The target was a bacterial copper type II ascorbate-dependent monooxygenase C-terminal domain-containing protein.

Target sequence: MYAASTVVFRIPPGKADYAVKAQHRFQRDGLLLSLQPHMHYRGKSFRYEAQYPDGRKELLLNVPDYDFNWQHKYVFAEPKWLPRGTTLRAIGVYDNSAANPYNPDPTKEVFFGLQSEEEMFIGYFGVIWNAPKSAAKD
Starting binder, a 92-residue minibinder: GREENFIVYYPLFDGAVLFILELIEVDEDDPDPVPIYIEFPADDLEHVREVAEEYRAEGYVVNLLVQVGRGEFRRITLEQAEAIVARIEAER

Modelled complex:
């Protein structure tokens, strides 16, 4: 399991739309199997984008209503082959306002931490490295 | 540049994050872009240098960060990063 993740965030008290981005550039051809966003109670939305070596962008997954209590692993129906040089970008938004019904405490400045009242930003992805694009050809 | 005294949040085992690249897109239509982060372990400083140069060549502003406290990060130079690695290795 690999990740596009970061600990570099400091979510202000009451901030309703705090965005975080992290990415991972493939150093090898990869067969992408799954995506699993991970944030805690302040997680509002999460998406993955691929940017290919030629610069073309593709939305891979959009979770517009993230819910820590209903976290999903998103498995591709057909594994997605991505060439070396592809950037997998994770983009998430937190809601640290009092309007978020799941927010443990909207008066706190929030950092990375292991406890659910702290936060995480992890764009997990399942991948098999060094996979040939046409290995299944007859 | 001059070395500064600061406390670095220093990982105790292989694979733990020590160095962070902060990428800032330069876009006339977005004067305050959300930074993009890439995290690296301590023993990967040569890879940090390579990745930073790749992104600079693509037009990003690239800053190198270390963690100096809970939720606190400091911009450092590659020279400072080399000194941090050398000090860590000398203590092993």
């Amino acid at each position: 399991m690999y990740a596009a993740s970061t600990v570099v965030f400091r979510i202000p008290p009451g901030k309703a739309d705090y965005a975080v981005k992290a990415q991972h550039r493939f150093q090898r051809d990869g067969l992408l199997l799954s995506l699993q966003p991970h944030m805690h109670y302040r997680g509002k939305s999460f998406r993955y984008e691929a940017q290919y070596p030629d610069g073309r962008k593709e939305l891979l997954l959009n979770v517009p209503d993230y819910d820590f209590n209903w976290q999903h692993k998103y498995v591709f129906a057909e594994p997605k082959w991505l060439p070396r040089g592809t950037t997998l970008r994770a983009i998430g938004v937190y809601d640290n306002s009092a309007a978020n019904p799941y927010n443990p405490d909207p008066t706190k400045e929030v950092f990375f931490g292991l406890q659910s009242e702290e936060e995480m930003f992890i764009g997990y992805f399942g991948v098999i490295w060094n996979a040939p694009k046409s290995a299944a050809k007859d | 540049g001059r070395e500064e005294n600061f406390i670095v949040y220093y990982p105790l085992f292989d694979g733990a994050v020590l160095f962070i690249l902060e990428l800032i897109e330069v876009d006339e239509d977005d004067p305050d872009p959300v930074p993009i982060y890439i995290e690296f372990p301590a023993d990967d400083l040569e890879h940090v240098r390579e990745v930073a140069e790749e992104y600079r060549a693509e037009g990003y502003v690239v800053n190198l960060l270390v963690q100096v406290g809970r939720g606190e990060f400091r911009r450092i130079t590659l020279e400072q990063a080399e000194a941090i690695v050398a000090r860590i290795e000398a203590e092993r």

Every structure described here, and every effect on binding, came out of computer prediction and was never measured at the bench.

The first mutant carried p.Glu39Gly in the binder, and it scored far below the starting design, which therefore remained the template. Glu39 sat on the binder's second strand, where its side chain hydrogen-bonded to the target's Thr6 and to the backbone of the target's Val7, and also lay against Thr6. Glycine has no side chain with which to make any of these contacts, which probably explains much of the loss. The model could not place this mutant on the target with confidence, so no replacement contacts could be read.

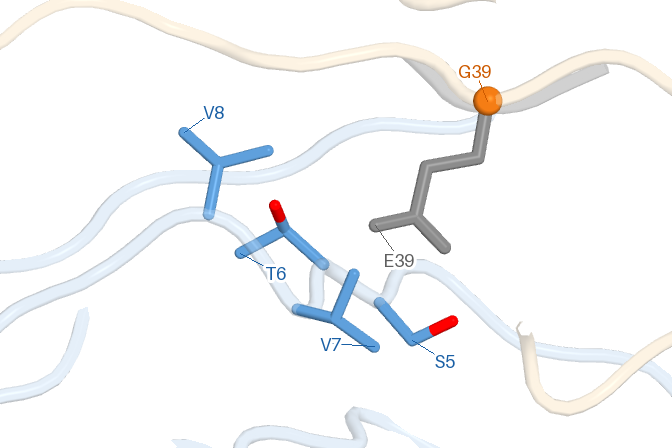
The close-up shows p.Glu39Gly, with the old binder side chain in gray, the new residue in orange and the target's Ser5, Thr6, Val7 and Val8 in blue. These views use one predicted model apiece and draw its polar contacts as dashes; the description keeps to bonds found in a majority of the models.

The next mutant, p.Val8Pro, scored above the starting design and became the template. Residue 8 lay in a loop near the binder's N-terminus, and neither the valine nor the proline held a steady contact with the target. The contacts therefore do not explain the gain. Proline does restrict a backbone, and a stiffer loop is one possibility, but nothing in the interface confirmed it.

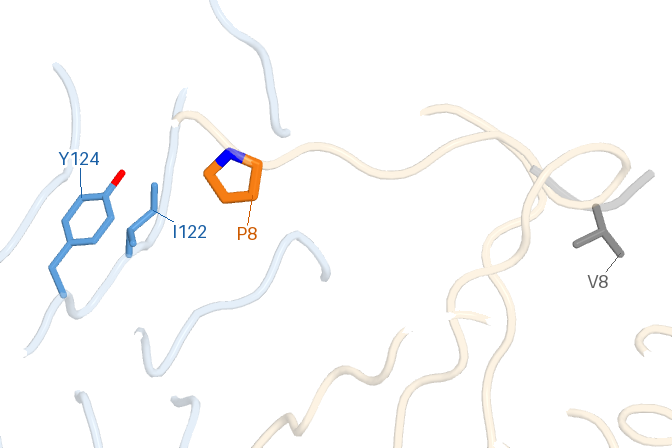
The close-up shows p.Val8Pro, with the old binder laid onto the new pose and the target's Ile122 and Tyr124 drawn.

Two replacements were then made together, p.Val34Glu and p.Glu39Asn, and the double mutant scored far below the template, which was kept. In the template, the binder's Val34, a loop residue, rested on the target's Ala19 and Lys21, while Glu39 held Thr6 and the backbone of Val7. The new pose was too uncertain to show what became of either site. Asparagine is polar but lacks glutamate's negative charge, which may have mattered; still, the pair cannot say which replacement did the damage.

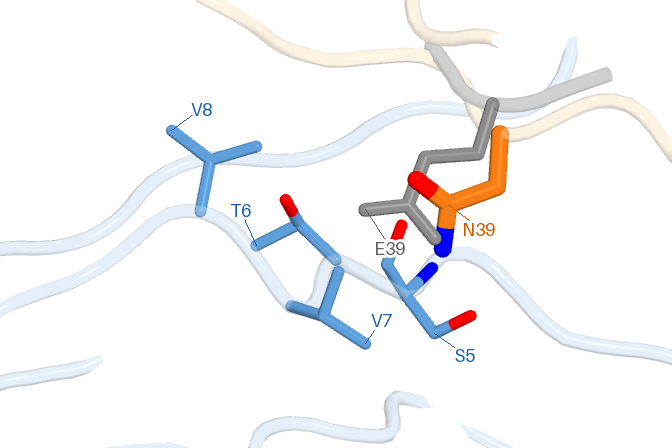
The close-up shows the p.Glu39Asn replacement beside the target's Ser5, Thr6, Val7 and Val8.

With p.Glu39Asp, a single replacement at the same strand position, the mutant scored above the template and took its place. Aspartate is one carbon shorter than glutamate but carries the same charge, and it kept the whole set of contacts: the hydrogen bond to the target's Thr6, the packing against that residue, and the hydrogen bond to the backbone of Val7. Retaining the acid plausibly preserved the site. Why the shorter acid should be preferred to the longer one is not visible in the contacts.

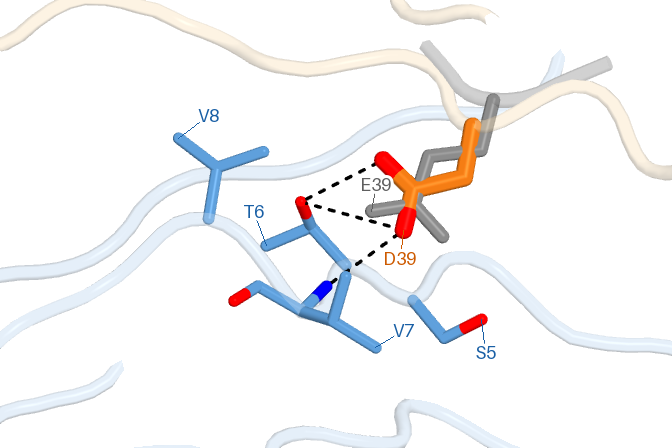
The close-up shows p.Glu39Asp facing the target's Ser5, Thr6, Val7 and Val8.

The following mutant combined p.Leu23Tyr with p.Asp39Asn. It is predicted to diminish binding severely, and the template stood. Leu23, on the binder's first strand, had made only marginal contact with the target's Gln23, whereas Asp39 held Thr6 and the backbone of Val7. Again the model gave no trustworthy placement. Loss of the acid's charge is a reasonable suspect, since asparagine is close to aspartate in size, but the tyrosine was changed in at the same time and cannot be cleared.

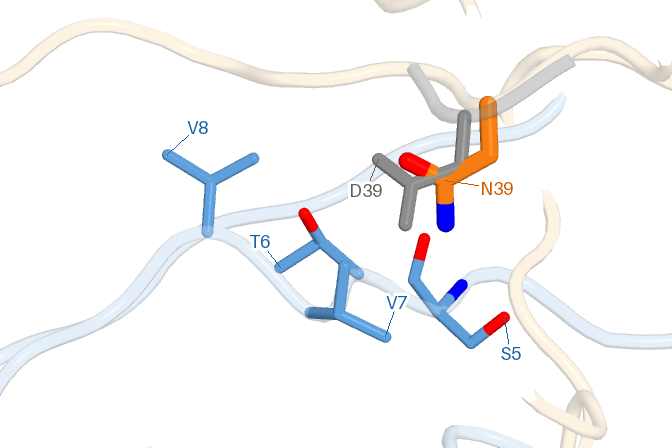
The close-up shows the p.Asp39Asn replacement, laid onto the earlier design's pose, with the target's Ser5, Thr6, Val7 and Val8.

Replacing a phenylalanine on the binder's fourth strand, p.Phe73Trp left the score essentially level with the template, and the phenylalanine was retained. Phe73 had packed against the target's Val7 and Val8; the tryptophan packed against Val8 and Phe9 instead. One large aromatic ring had been exchanged for another, which probably let the greasy contact survive in a slightly shifted form.

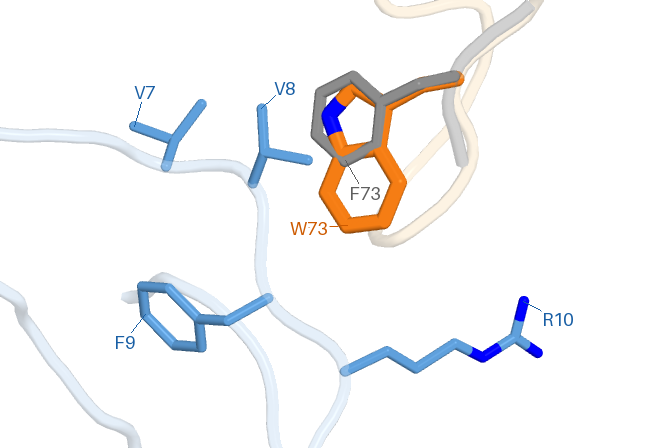
The close-up shows p.Phe73Trp near the target's Val7, Val8, Phe9 and Arg10.

The mutant p.Tyr37Met, on the second strand, also scored about even with the template and was not carried forward. Both side chains packed on the target's Thr6 and Val8, and the strand's backbone hydrogen bonds to the backbone of Lys21 and Gln23 were unchanged. Those bonds do not depend on the side chain, and methionine is large and flexible enough to cover the same surface, so a neutral result was unsurprising.

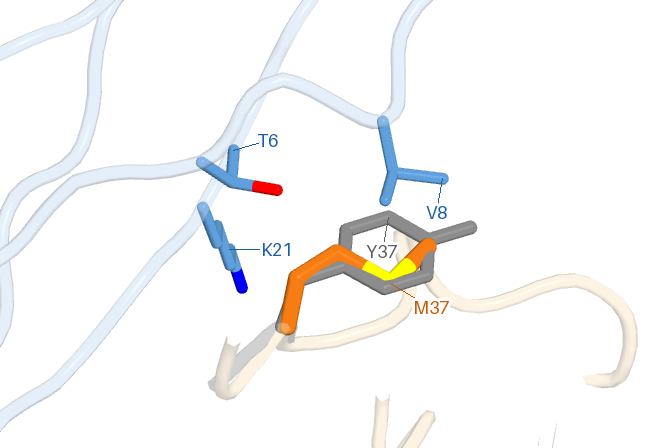
The close-up shows p.Tyr37Met with the target's Thr6, Val8 and Lys21.

On the binder's first helix, p.Glu58Asp brought no clear change in score either, and the template was kept. Glutamate and aspartate alike formed a salt bridge with the target's Arg25, as two negatively charged side chains might be expected to do. Around them, the binder's Tyr55 lost a hydrogen bond to Arg25, while Glu25 gained a salt bridge and Tyr60 a hydrogen bond to the target's Arg89, and Leu23 settled against Gln23. These shifts may have offset one another.

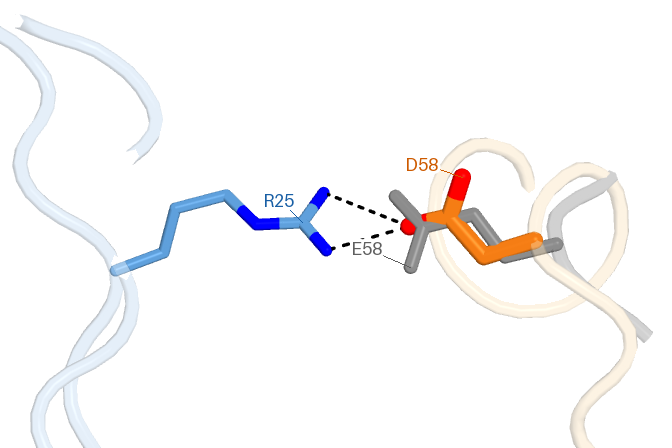
The close-up shows p.Glu58Asp and the target's Arg25.

A return to position 39 gave p.Asp39Ser, which scored far below the template and was dropped. Where aspartate had hydrogen-bonded to the target's Thr6 and to the backbone of Val7, serine made only glancing contact with Ser5 and Thr6. Serine is polar, but it is smaller and uncharged, so polarity alone was probably not enough here.

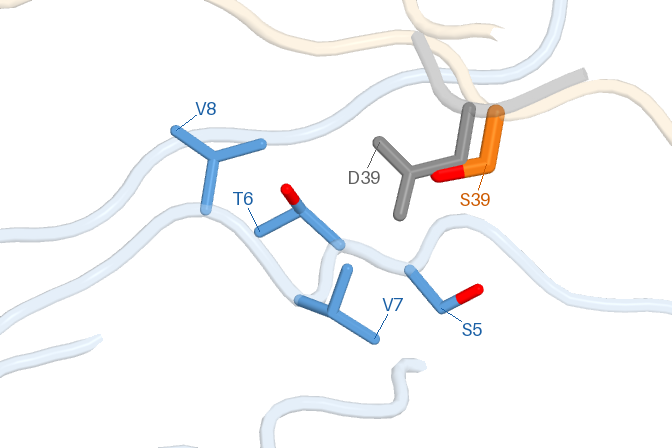
The close-up shows p.Asp39Ser with the target's Ser5, Thr6, Val7 and Val8.

In the loop leading into the second strand, p.Pro35Phe is predicted to diminish binding by a wide margin, so the template was unchanged. Both proline and phenylalanine had only slight contact with the target's Lys21. The difference appeared next door, where the binder's Val34 lost its packing against Ala19; a new salt bridge from Glu25 to Arg89 did not make up for it. The much bulkier ring may have disturbed the loop, though the modest change in contacts hardly accounts for so large a drop.

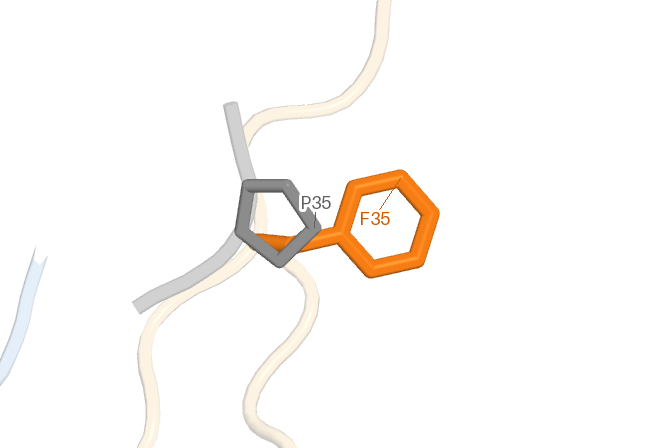
The close-up shows p.Pro35Phe on the binder, with no target residue close enough to be drawn.

The mutant p.Asp39Arg likewise scored far below the template, which stayed in place. Arginine reversed the charge at this position and kept none of aspartate's hydrogen bonds, leaving only weak touches on the target's Ser5 and Val7. A long, positively charged side chain was apparently a poor substitute for a compact acid.

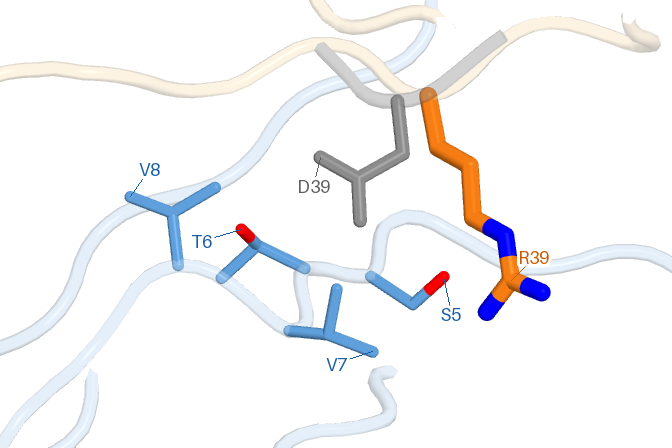
The close-up shows p.Asp39Arg with the target's Ser5, Thr6, Val7 and Val8.

Next came p.Phe73Ile, which scored below the template and was set aside. Isoleucine still packed on the target's Val7 and Val8, but the binder's pose shifted: Arg70 lost both its packing on Phe111 and its salt bridge with Glu118, while Leu65 gained contact with Val8. Isoleucine is smaller than phenylalanine and has no ring, so it may have supported the original placement less well.

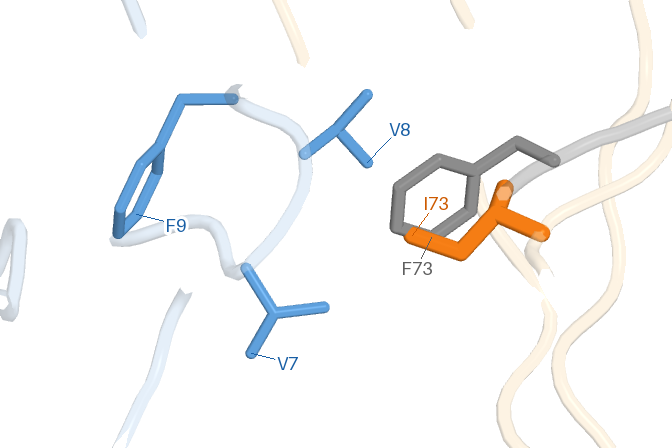
The close-up shows p.Phe73Ile with the target's Val7, Val8 and Phe9.

On the second strand, p.Ile36Thr scored below the template, and the isoleucine was retained. Ile36 had packed on the target's Lys21, Ala22, Gln23 and Arg89; threonine kept the first three but lost Arg89. Leu23 gained a contact with Gln23, evidently without compensating. Threonine is smaller and less greasy, which fits the reduced coverage.

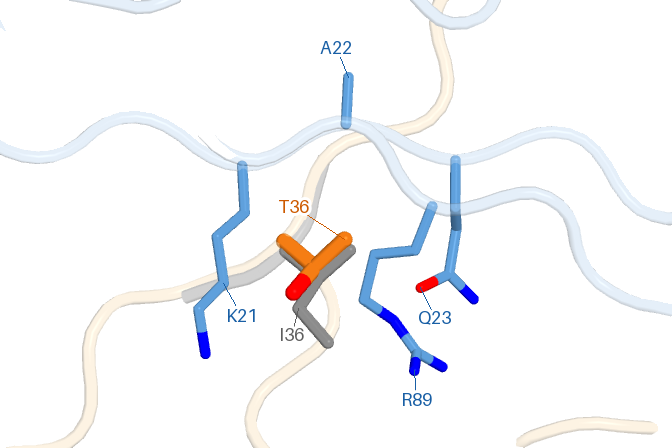
The close-up shows p.Ile36Thr with the target's Lys21, Ala22, Gln23 and Arg89.

Another double mutant joined p.Phe13Glu, in a loop, to p.Ile20Thr, on the first strand. It scored above the template and replaced it. Phe13 had made no steady contact, while Glu13 packed on the target's Leu114, although it also lay close to Glu118, a like charge that would not be expected to help. Thr20 kept the packing on Val8 that Ile20 had made. The new contact at Leu114 may have contributed, but the two replacements were never separated, so neither can claim the gain.

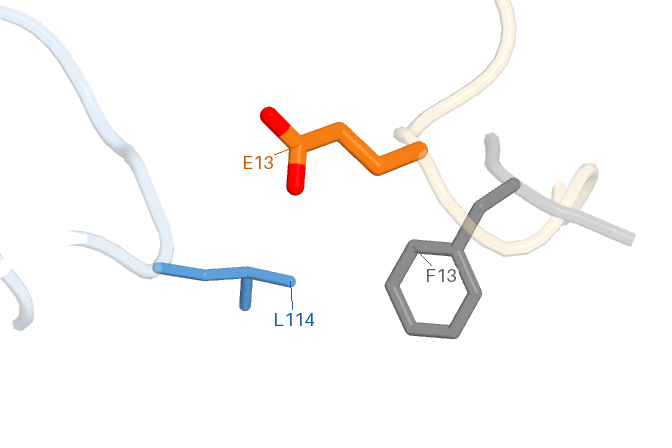
The close-up shows the p.Phe13Glu replacement and the target's Leu114.

Built on that template, the pair p.Leu18Ala and p.Ile38Val is predicted to diminish binding, and it was not adopted. Leu18 had packed on the target's Val7, a contact alanine lost; Ile38 had packed on Gln23, which valine scarcely reached. Elsewhere, Leu12 came away from Phe112, Glu13 from Leu114, and Tyr55 lost its hydrogen bond to Arg25, against one gain, Leu65 on Val8. Both new side chains were smaller, which probably thinned the packing, but their shares cannot be divided.

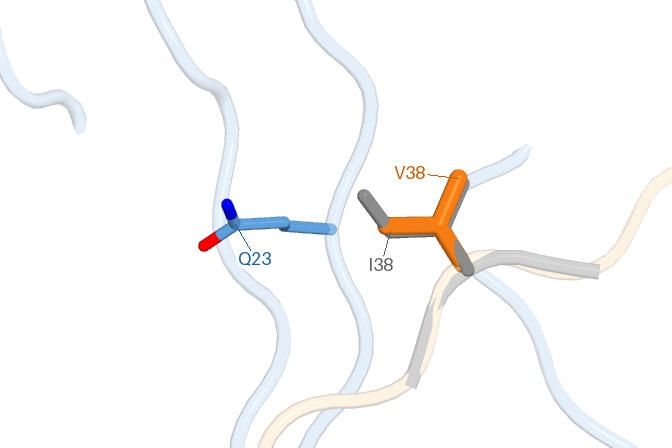
The close-up shows the p.Ile38Val replacement and the target's Gln23.

The last mutant, p.Phe73Val, scored below the template. Valine kept contact with the target's Val8 but not Val7, and the pose shifted, costing Glu13 its packing on Leu114 and Arg70 its packing on Phe111; Pro11 gained a contact with Val7. As with isoleucine, a smaller side chain without a ring was probably a weaker anchor.

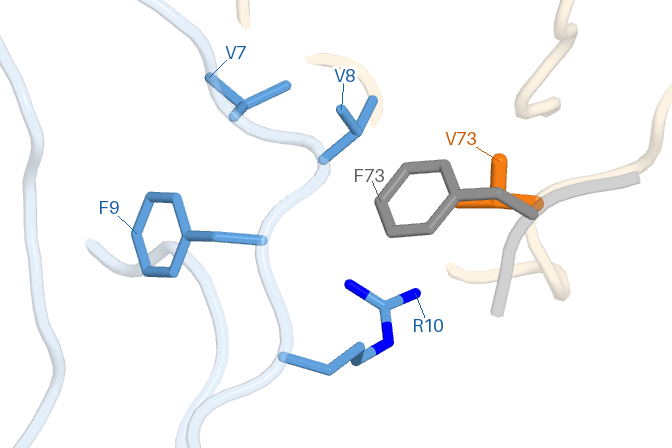
The close-up shows p.Phe73Val with the target's Val7, Val8, Phe9 and Arg10.

The best design overall was therefore the one carrying p.Val8Pro, p.Glu39Asp, p.Phe13Glu and p.Ile20Thr, and it scored far above the starting design.

Final binder: GREENFIPYYPLEDGAVLFTLELIEVDEDDPDPVPIYIDFPADDLEHVREVAEEYRAEGYVVNLLVQVGRGEFRRITLEQAEAIVARIEAER

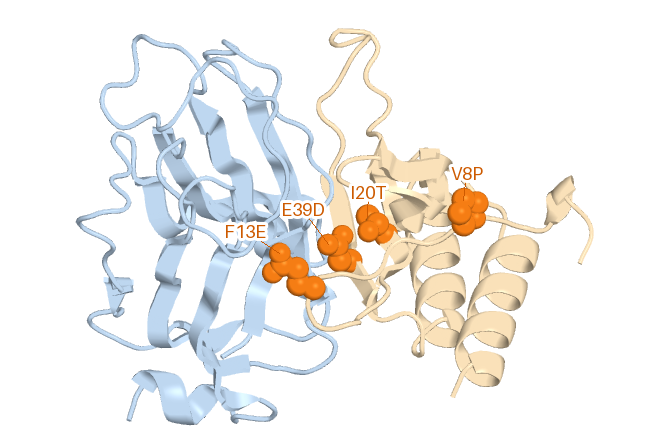
The whole final complex is shown with the target in pale blue, the binder in pale orange, and the side chains that differ from the start as orange spheres.

Taken together, the predictions favor a binder that meets Thr6 and Val7 of this target with a short acid. Position 39 was the most demanding site tested: aspartate scored above glutamate, while glycine, serine and arginine each fell far behind. Asparagine failed too, though only ever alongside a second replacement. Position 73 calls for a large aromatic side chain against Val7, Val8 and Phe9; phenylalanine and tryptophan were about equal, and isoleucine and valine were worse. At position 36, a bulky greasy residue is favored over threonine, covering the stretch from Lys21 to Gln23 and reaching Arg89.

Some sites were more forgiving. Position 58 needs an acid for Arg25, and either length served. Position 37 accepted tyrosine or methionine, perhaps because its strand pairing runs through the backbone. Leu18 and Ile38 are probably best left large, and Val34 left greasy, but those hints come from paired replacements. A glutamate at 13 and a threonine at 20 were favored as a pair only, and the proline at 8 helped for reasons the interface does not reveal. What the predictions advise against is removing or reversing the charge at 39, trimming the ring at 73, and putting a bulky aromatic at 35, beside the loop that rests on Ala19 and Lys21.